# Side-chain changes in a minibinder for an RIIa domain-containing protein

A phenylalanine near the end of a helix is the landmark of this site, offering a binder both an aromatic ring and a backbone open to hydrogen bonding. It lies on a largely hydrophobic, helical surface of the target, an RIIa domain-containing protein from teleost fish.

Target sequence: MAEDSGLEKPDTGALSPEQQEKLRQFKIKTRIANEMYMRAHPEVEILLSDFLRDVFLNKPTNISEFAADHFNDPDLPRKIQAKVKDSGSMKI

Starting minibinder, 94 residues: SNYSPAQRRKVEEMFRPVLVKYLGEERAERLIEAARRSGDVSGLFRALAAVLRRVIYRKLRGAGIFDDMSEAEARRVVRRLVEDLLRKIRELIQ

Structure prediction before any mutation:
């Protein structure tokens, strides 16, 4: 009875565990689809995560100089736009 | 600022995922609605700057980057980092 009916009664306080999980998955899928269709521009998040990843990998001793070099890279806008394009074409 | 309507919409879409992630969906949407109502995205930039300062400070502090400097110096470093990041973001809006 409850296999595929999890969203017919979206009162999470009354939902079974299986229905709660299906509602959670529906919310996640809907959010992802909206970002893809409404066209999210993930440039800020990509810039931030890219910088932080580079800091963690390189463990710079002079963080101010490292950051200046990172953000003064003239190729950075192209690299970020390429990552934005790839993220938009990935499944989900 | 001197952004066109299309550029202001781009700011909204670029900032929304980060603002939602760190401020929550309700607060992020209130900020975006206020920018739309006023025709001015400066509030979005201020909110993003505050989020970025907090996130970057916590992440770099947790990684030990600031272990050999005072808190005041670390805060100044983070402010400068965020200014550089925002400059690059403005370039992407153009």
């Amino acid at each position: 009875m409850a296999e595929d009916s999890g969203l017919e009664k979206p009162d999470t306080g009354a939902l079974s565990p299986e229905q709660q999980e299906k509602l959670r998955q529906f919310k996640i899928k809907t959010r992802i689809a909206n970002e893809m269709y409404m066209r999210a521009h993930p440039e800020v998040e990509i810039l931030l995560s890219d910088f932080l990843r580079d800091v963690f990998l390189n463990k710079p001793t002079n963080i101010s100089e490292f950051a200046a070099d990172h953000f003064n890279d003239p190729d950075l806008p192209r690299k970020i736009q390429a990552k934005v394009k790839d993220s938009g074409s990935m499944k989900i | 600022s001197n952004y066109s309507p299309a550029q202001r919409r781009k700011v909204e879409e670029m900032f929304r995922p980060v603002l939602v992630k760190y401020l929550g969906e309700e607060r992020a949407e209130r900020l975006i609605e206020a920018a739309r109502r006023s025709g001015d995205v400066s509030g979005l930039f201020r909110a993003l700057a505050a989020v970025l300062r907090r996130v970057i400070y916590r992440k770099l502090r947790g990684a030990g980057i600031f272990d050999d400097m005072s808190e005041a110096e670390a805060r100044r470093v983070v402010r400068r980092l965020v200014e550089d990041l925002l400059r690059k973001i403005r370039e992407l809006i153009q």

All structures and binding effects described here, however plausible, are computed rather than measured. The binder meets the target mainly through helices 1, 3 and 4. Each design mutates the template, meaning the best binder so far, and is compared with it. Mutations carry forward only when their design becomes the template.

1. L81F, K88M and I89V change helix 4. L81 rests on target F51 and A67, and I89 on target V44, while K88 lies against target L47, F71, L76 and P77 and hydrogen-bonds to the F71 backbone. If these mutations were made, binding would probably be compromised. No reliable pose emerges. Methionine cannot donate the lysine's hydrogen bond, but any of the three changes could be responsible.

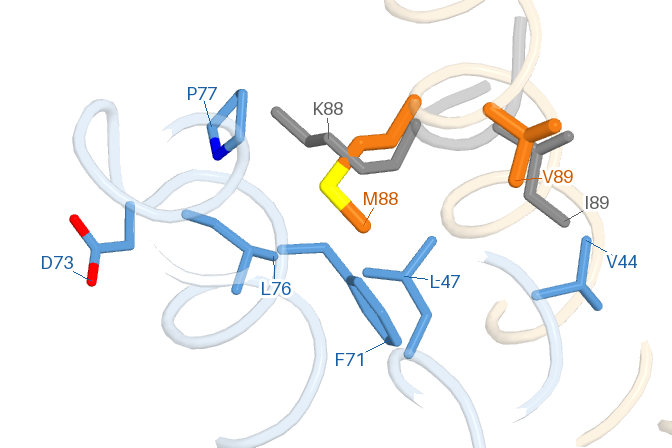
K88M and I89V overlaid on the template's pose, with old side chains gray, new ones orange and target residues, including V44, L47 and F71, blue. Throughout, dashed lines are the polar contacts of just the one model drawn; the text goes by what most predictions agree on, which may be fewer bonds.

2. L52R, V55S and I89V come together. In helix 3, L52 packs against target L48 and V55 grazes it, while I89 in helix 4 touches target V44. For this variant, binding probably deteriorates. Its placement is uncertain, though a charge and a hydroxyl plausibly make poor neighbors for the target's leucine.

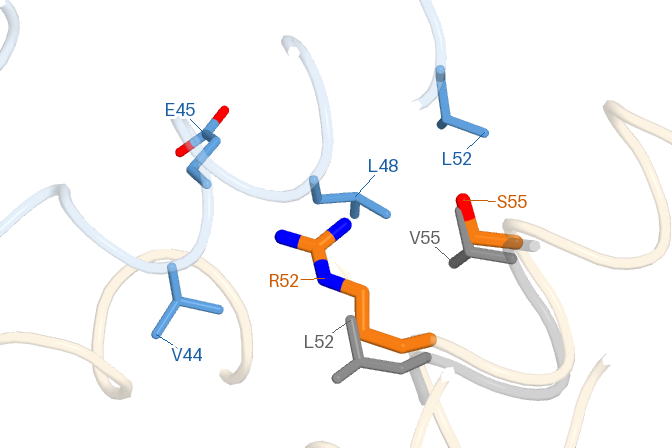
L52R and V55S overlaid on the template's pose, near target V44, E45, L48 and L52.

3. L60Y replaces a helix 3 leucine that sits against target L52 and V55. Scoring it suggests poorer binding. The tyrosine's contacts cannot be assigned with confidence, but its longer, rigid, polar-tipped side chain may not fit this aliphatic patch.

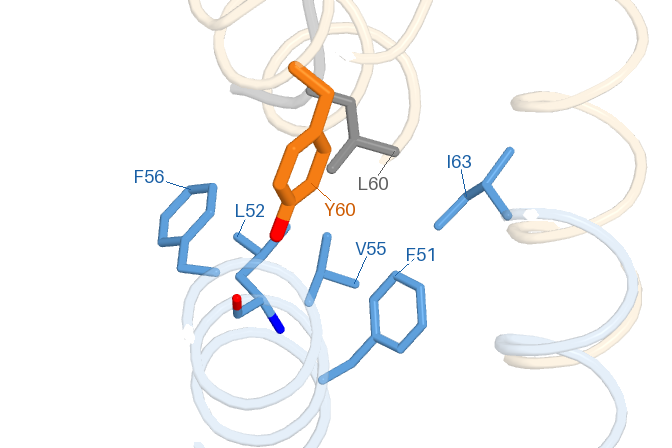
L60Y overlaid on the template's pose, among target F51, L52, V55 and F56.

4. M14Q, L48M and L81W span three helices. M14 contacts target E43 and V44, L48 also meets target V44, and L81 touches target F51 and A67. Applied to the template, the set is predicted to disfavor binding. With no dependable pose and three changes at once, crowding by the tryptophan is only one possible cause.

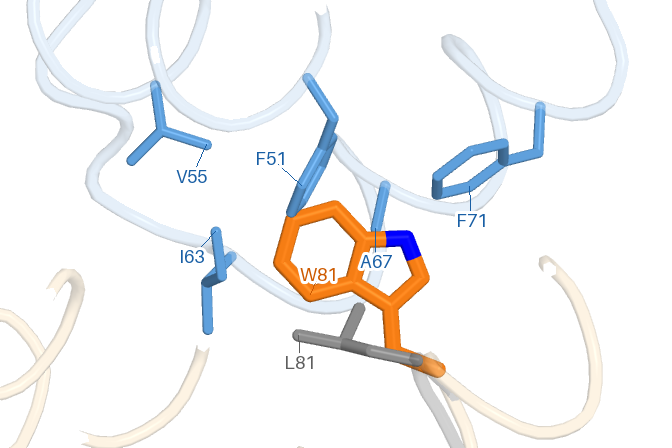
L81W overlaid on the template's pose, beside target F51, A67 and F71.

5. I56K changes a helix 3 isoleucine that leans on target L48. The variant is expected to lose a great deal of affinity. The complex has no well-defined arrangement, perhaps because burying a lysine against leucine strips water from its charge without supplying a partner.

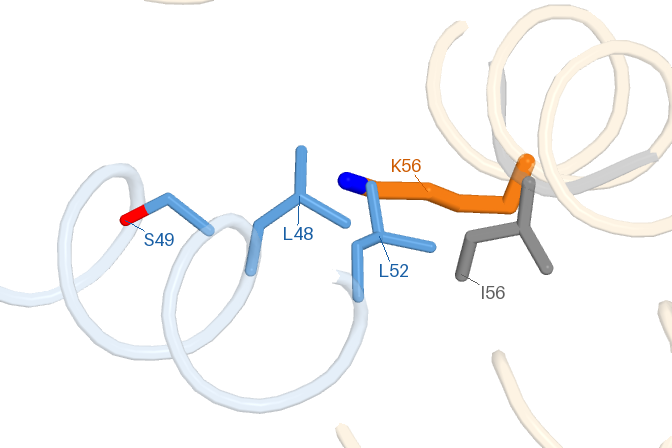
I56K overlaid on the template's pose, facing target L48, S49 and L52.

6. I65L alters the loop between helices 3 and 4, where I65 touches target V55 and I63. If this mutation were made, binding would probably be greatly improved. L65 keeps only the contact with target V55, so the contacts do not explain the gain. Moving the side-chain branch away from the backbone may let the loop settle more comfortably. This design becomes the template.

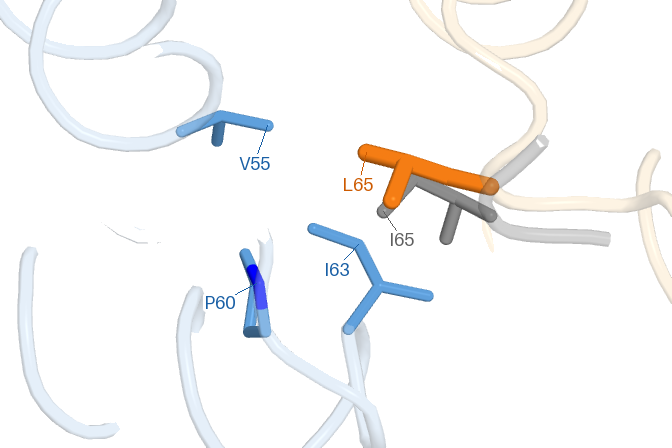
I65L with target V55, P60 and I63.

7. E91R reverses the charge of a helix 4 residue that just brushes target P77. For this variant, binding probably deteriorates sharply. No trustworthy pose is available, and the glutamate's marginal contact does not account for so large an effect.

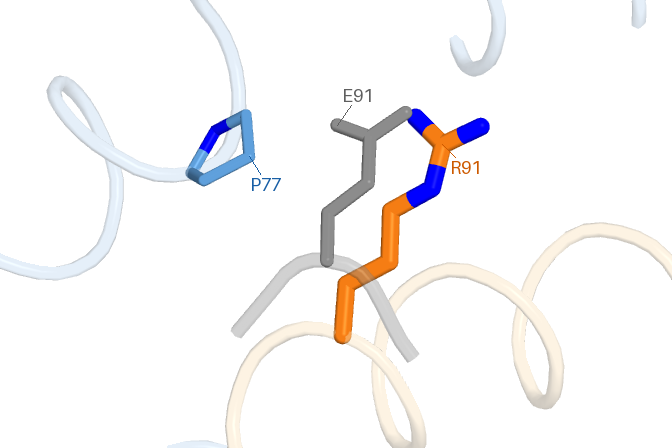
E91R beside target P77.

8. K88A shortens the lysine that spans target L47, F71, L76 and P77 and hydrogen-bonds to the F71 backbone. Scoring it suggests much poorer binding. The binder cannot be placed reliably. Alanine has neither the reach nor the side-chain donor of lysine, and presumably nothing else in this template makes up for them.

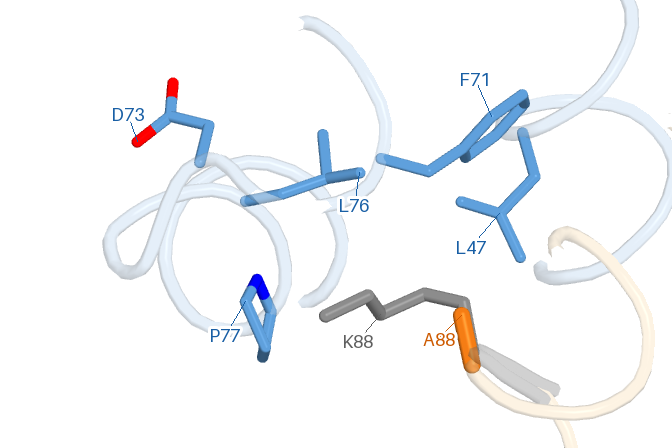
K88A overlaid on the template's pose, with target L47, F71, L76 and P77.

9. F15R, A63K and L92I are combined. F15 rests on target V44, A63 on target F56, and L92 on target L47, P77 and Q81. Applied to the template, these mutations strongly disfavor predicted binding. The pose is unresolved. Two new charges facing hydrophobic residues are reasonable suspects, although no single mutation can be blamed.

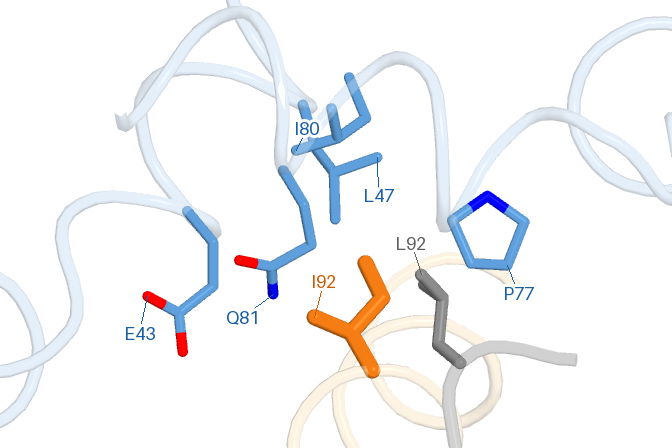
L92I among target E43, L47, P77, I80 and Q81.

10. F15Y adds a hydroxyl to the helix 1 ring that contacts target V44. The variant is expected to lose much of its affinity. Y15 still touches target V44, leaving the drop unexplained by contacts. The position may tolerate polar groups badly, which would also fit design 9.

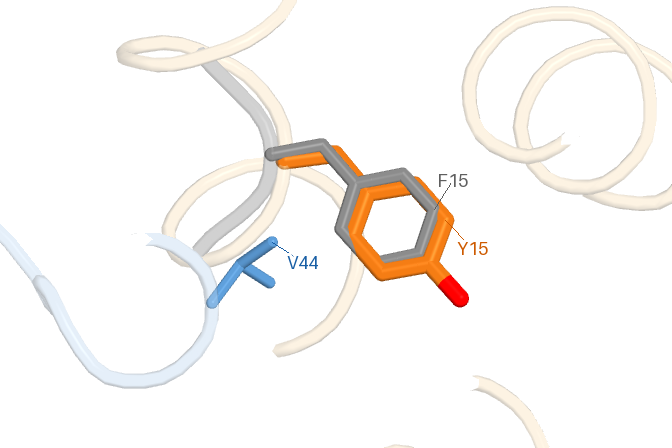
F15Y next to target V44.

11. L81V trims a helix 4 leucine that, in this template, meets target F51, A67 and F71. If it were made, binding would probably be improved. V81 keeps target F51 and A67 but no longer reaches F71. Elsewhere, binder L65 gains target F56, and binder F66 and V77 pick up target I63 as binder L60 releases it. A smaller residue may let the neighboring helix and loop sit closer, consistent with the poorer designs that carried aromatics here. The template now holds I65L and L81V.

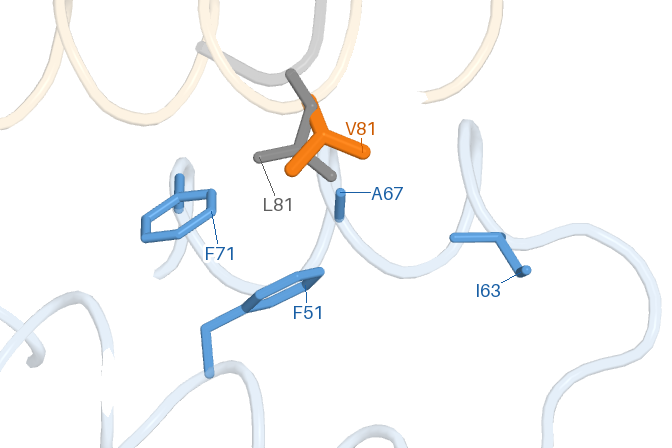
L81V with target F51, I63, A67 and F71.

12. E91R is tried on this template, where E91 has no persistent contact with the target. For this variant, binding probably deteriorates. R91 finds no lasting partner either, so contacts offer no explanation. One possibility is repulsion from binder K88, a helical turn away.

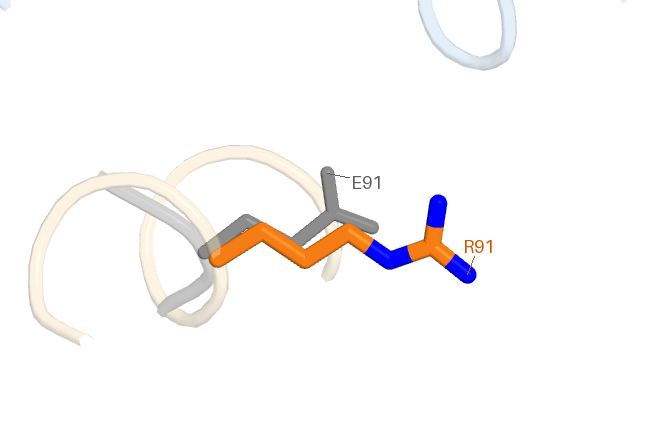
E91R, with no target residue near enough to be drawn.

13. E13W, K88A and E91R are made together. E13 in helix 1 hydrogen-bonds to target Y37 and touches both it and H41. K88 contacts target L47, F71 and L76 and bonds to the F71 backbone, while E91 has no steady partner. Scoring the combination suggests better binding. W13 lies against target R39 and H41, and A88 against target F71. R91 hydrogen-bonds to the backbone of target F71 and D73 and rests on P77, and binder L92 gains target I80. Arginine appears to take over the backbone bonding once the lysine makes room, which would explain why K88A and E91R each fared poorly alone on earlier templates. No mutation's share is isolated here, and all three enter the template.

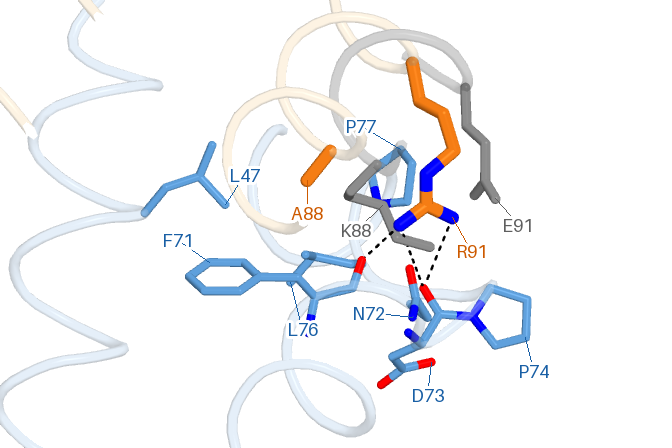
K88A and E91R with target L47, F71, D73 and P77.

14. D84A removes a helix 4 carboxylate from a residue lying against target A68 and F71. Applied to the template, it is predicted to be roughly neutral for binding. A84 retains only target F71. Binder K21 gains a salt bridge to target E45, while binder F15 and F66 lose target V44 and I63, respectively. These shifts may offset one another, and the template keeps D84.

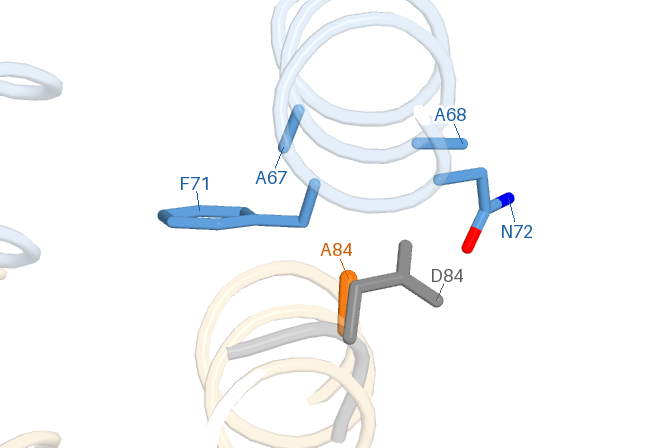
D84A near target A67, A68, F71 and N72.

15. R87K swaps a helix 4 arginine that hydrogen-bonds to target N72. The variant is expected to keep about the template's affinity. K87 makes no stable contact with the target, suggesting that the bond is worth little, as is common where water competes. R87 stays.

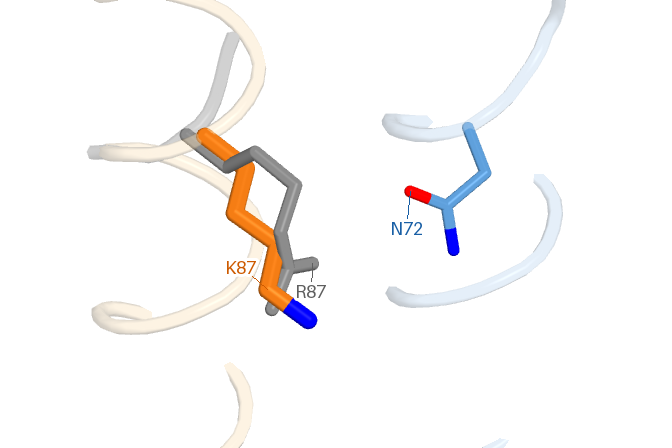
R87K beside target N72.

16. W13K replaces the tryptophan resting on target R39 and H41. If it were made, binding would probably be almost untouched. K13 keeps target H41, binder R16 and P17 gain target Y37 and M38, respectively, and binder K21 forms a salt bridge with target E45. Helix 1 seems able to compensate for losing the ring. The template retains W13.

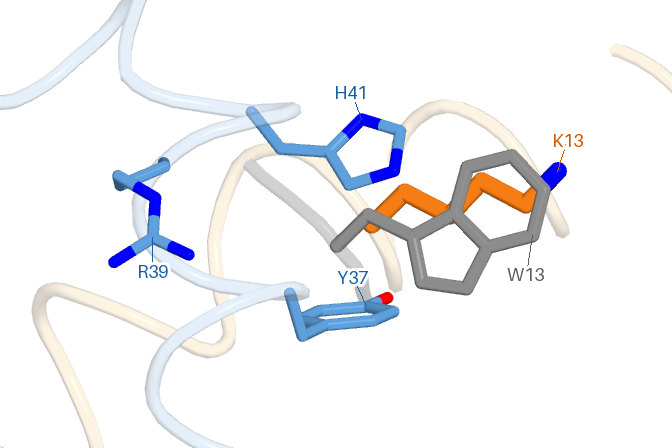
W13K with target Y37, R39 and H41.

17. R87F puts an aromatic ring in place of the arginine bonded to target N72. For this variant, binding probably persists essentially unchanged. F87 packs against that asparagine, and binder K21 again pairs with target E45. Position 87 appears to need neither a charge nor a hydrogen bond, and the template stands.

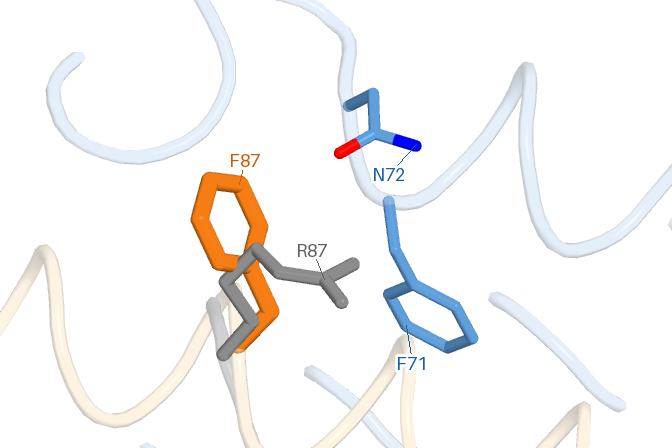
R87F near target F71 and N72.

The best binder overall is design 13, carrying E13W, I65L, L81V, K88A and E91R. It is predicted to bind far better than the start, and its interface is modelled with confidence.

Its sequence: SNYSPAQRRKVEWMFRPVLVKYLGEERAERLIEAARRSGDVSGLFRALAAVLRRVIYRKLRGAGLFDDMSEAEARRVVRRVVEDLLRAIRRLIQ

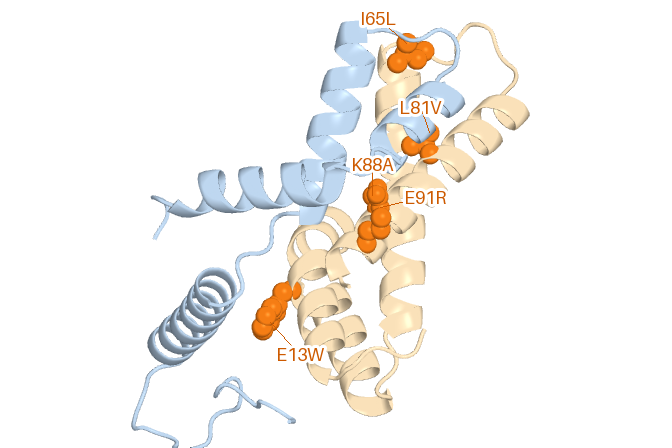
The whole final complex, with the target pale blue, the binder pale orange and the side chains that differ from the start as orange spheres.

Against this target, the predictions favor a closely fitted hydrophobic face. Binder M14, F15, V18, L48 and I89 surround target V44, while binder L52 and I56 cover target L48. Binder L60, A63 and L65 meet target F56, with leucine preferred to isoleucine at 65. On helix 4, a compact valine at 81 suits target F51 and A67, L85 covers target L47 and F71, and L92 reaches target P77 and I80.

The predictions also favor one long, positively charged donor for the backbone around target F71. Lysine at binder position 88 serves, and the best design uses arginine at 91 with alanine at 88, whereas having both donors or neither fares worse. Binder positions 13, 84 and 87 tolerate the alternatives tried on the best design. The clearest things to avoid are lysine at 56 and tyrosine at 15 or 60. Other charges on the hydrophobic face and large aromatics at 81 also look unfavorable, though they were tried only alongside other mutations.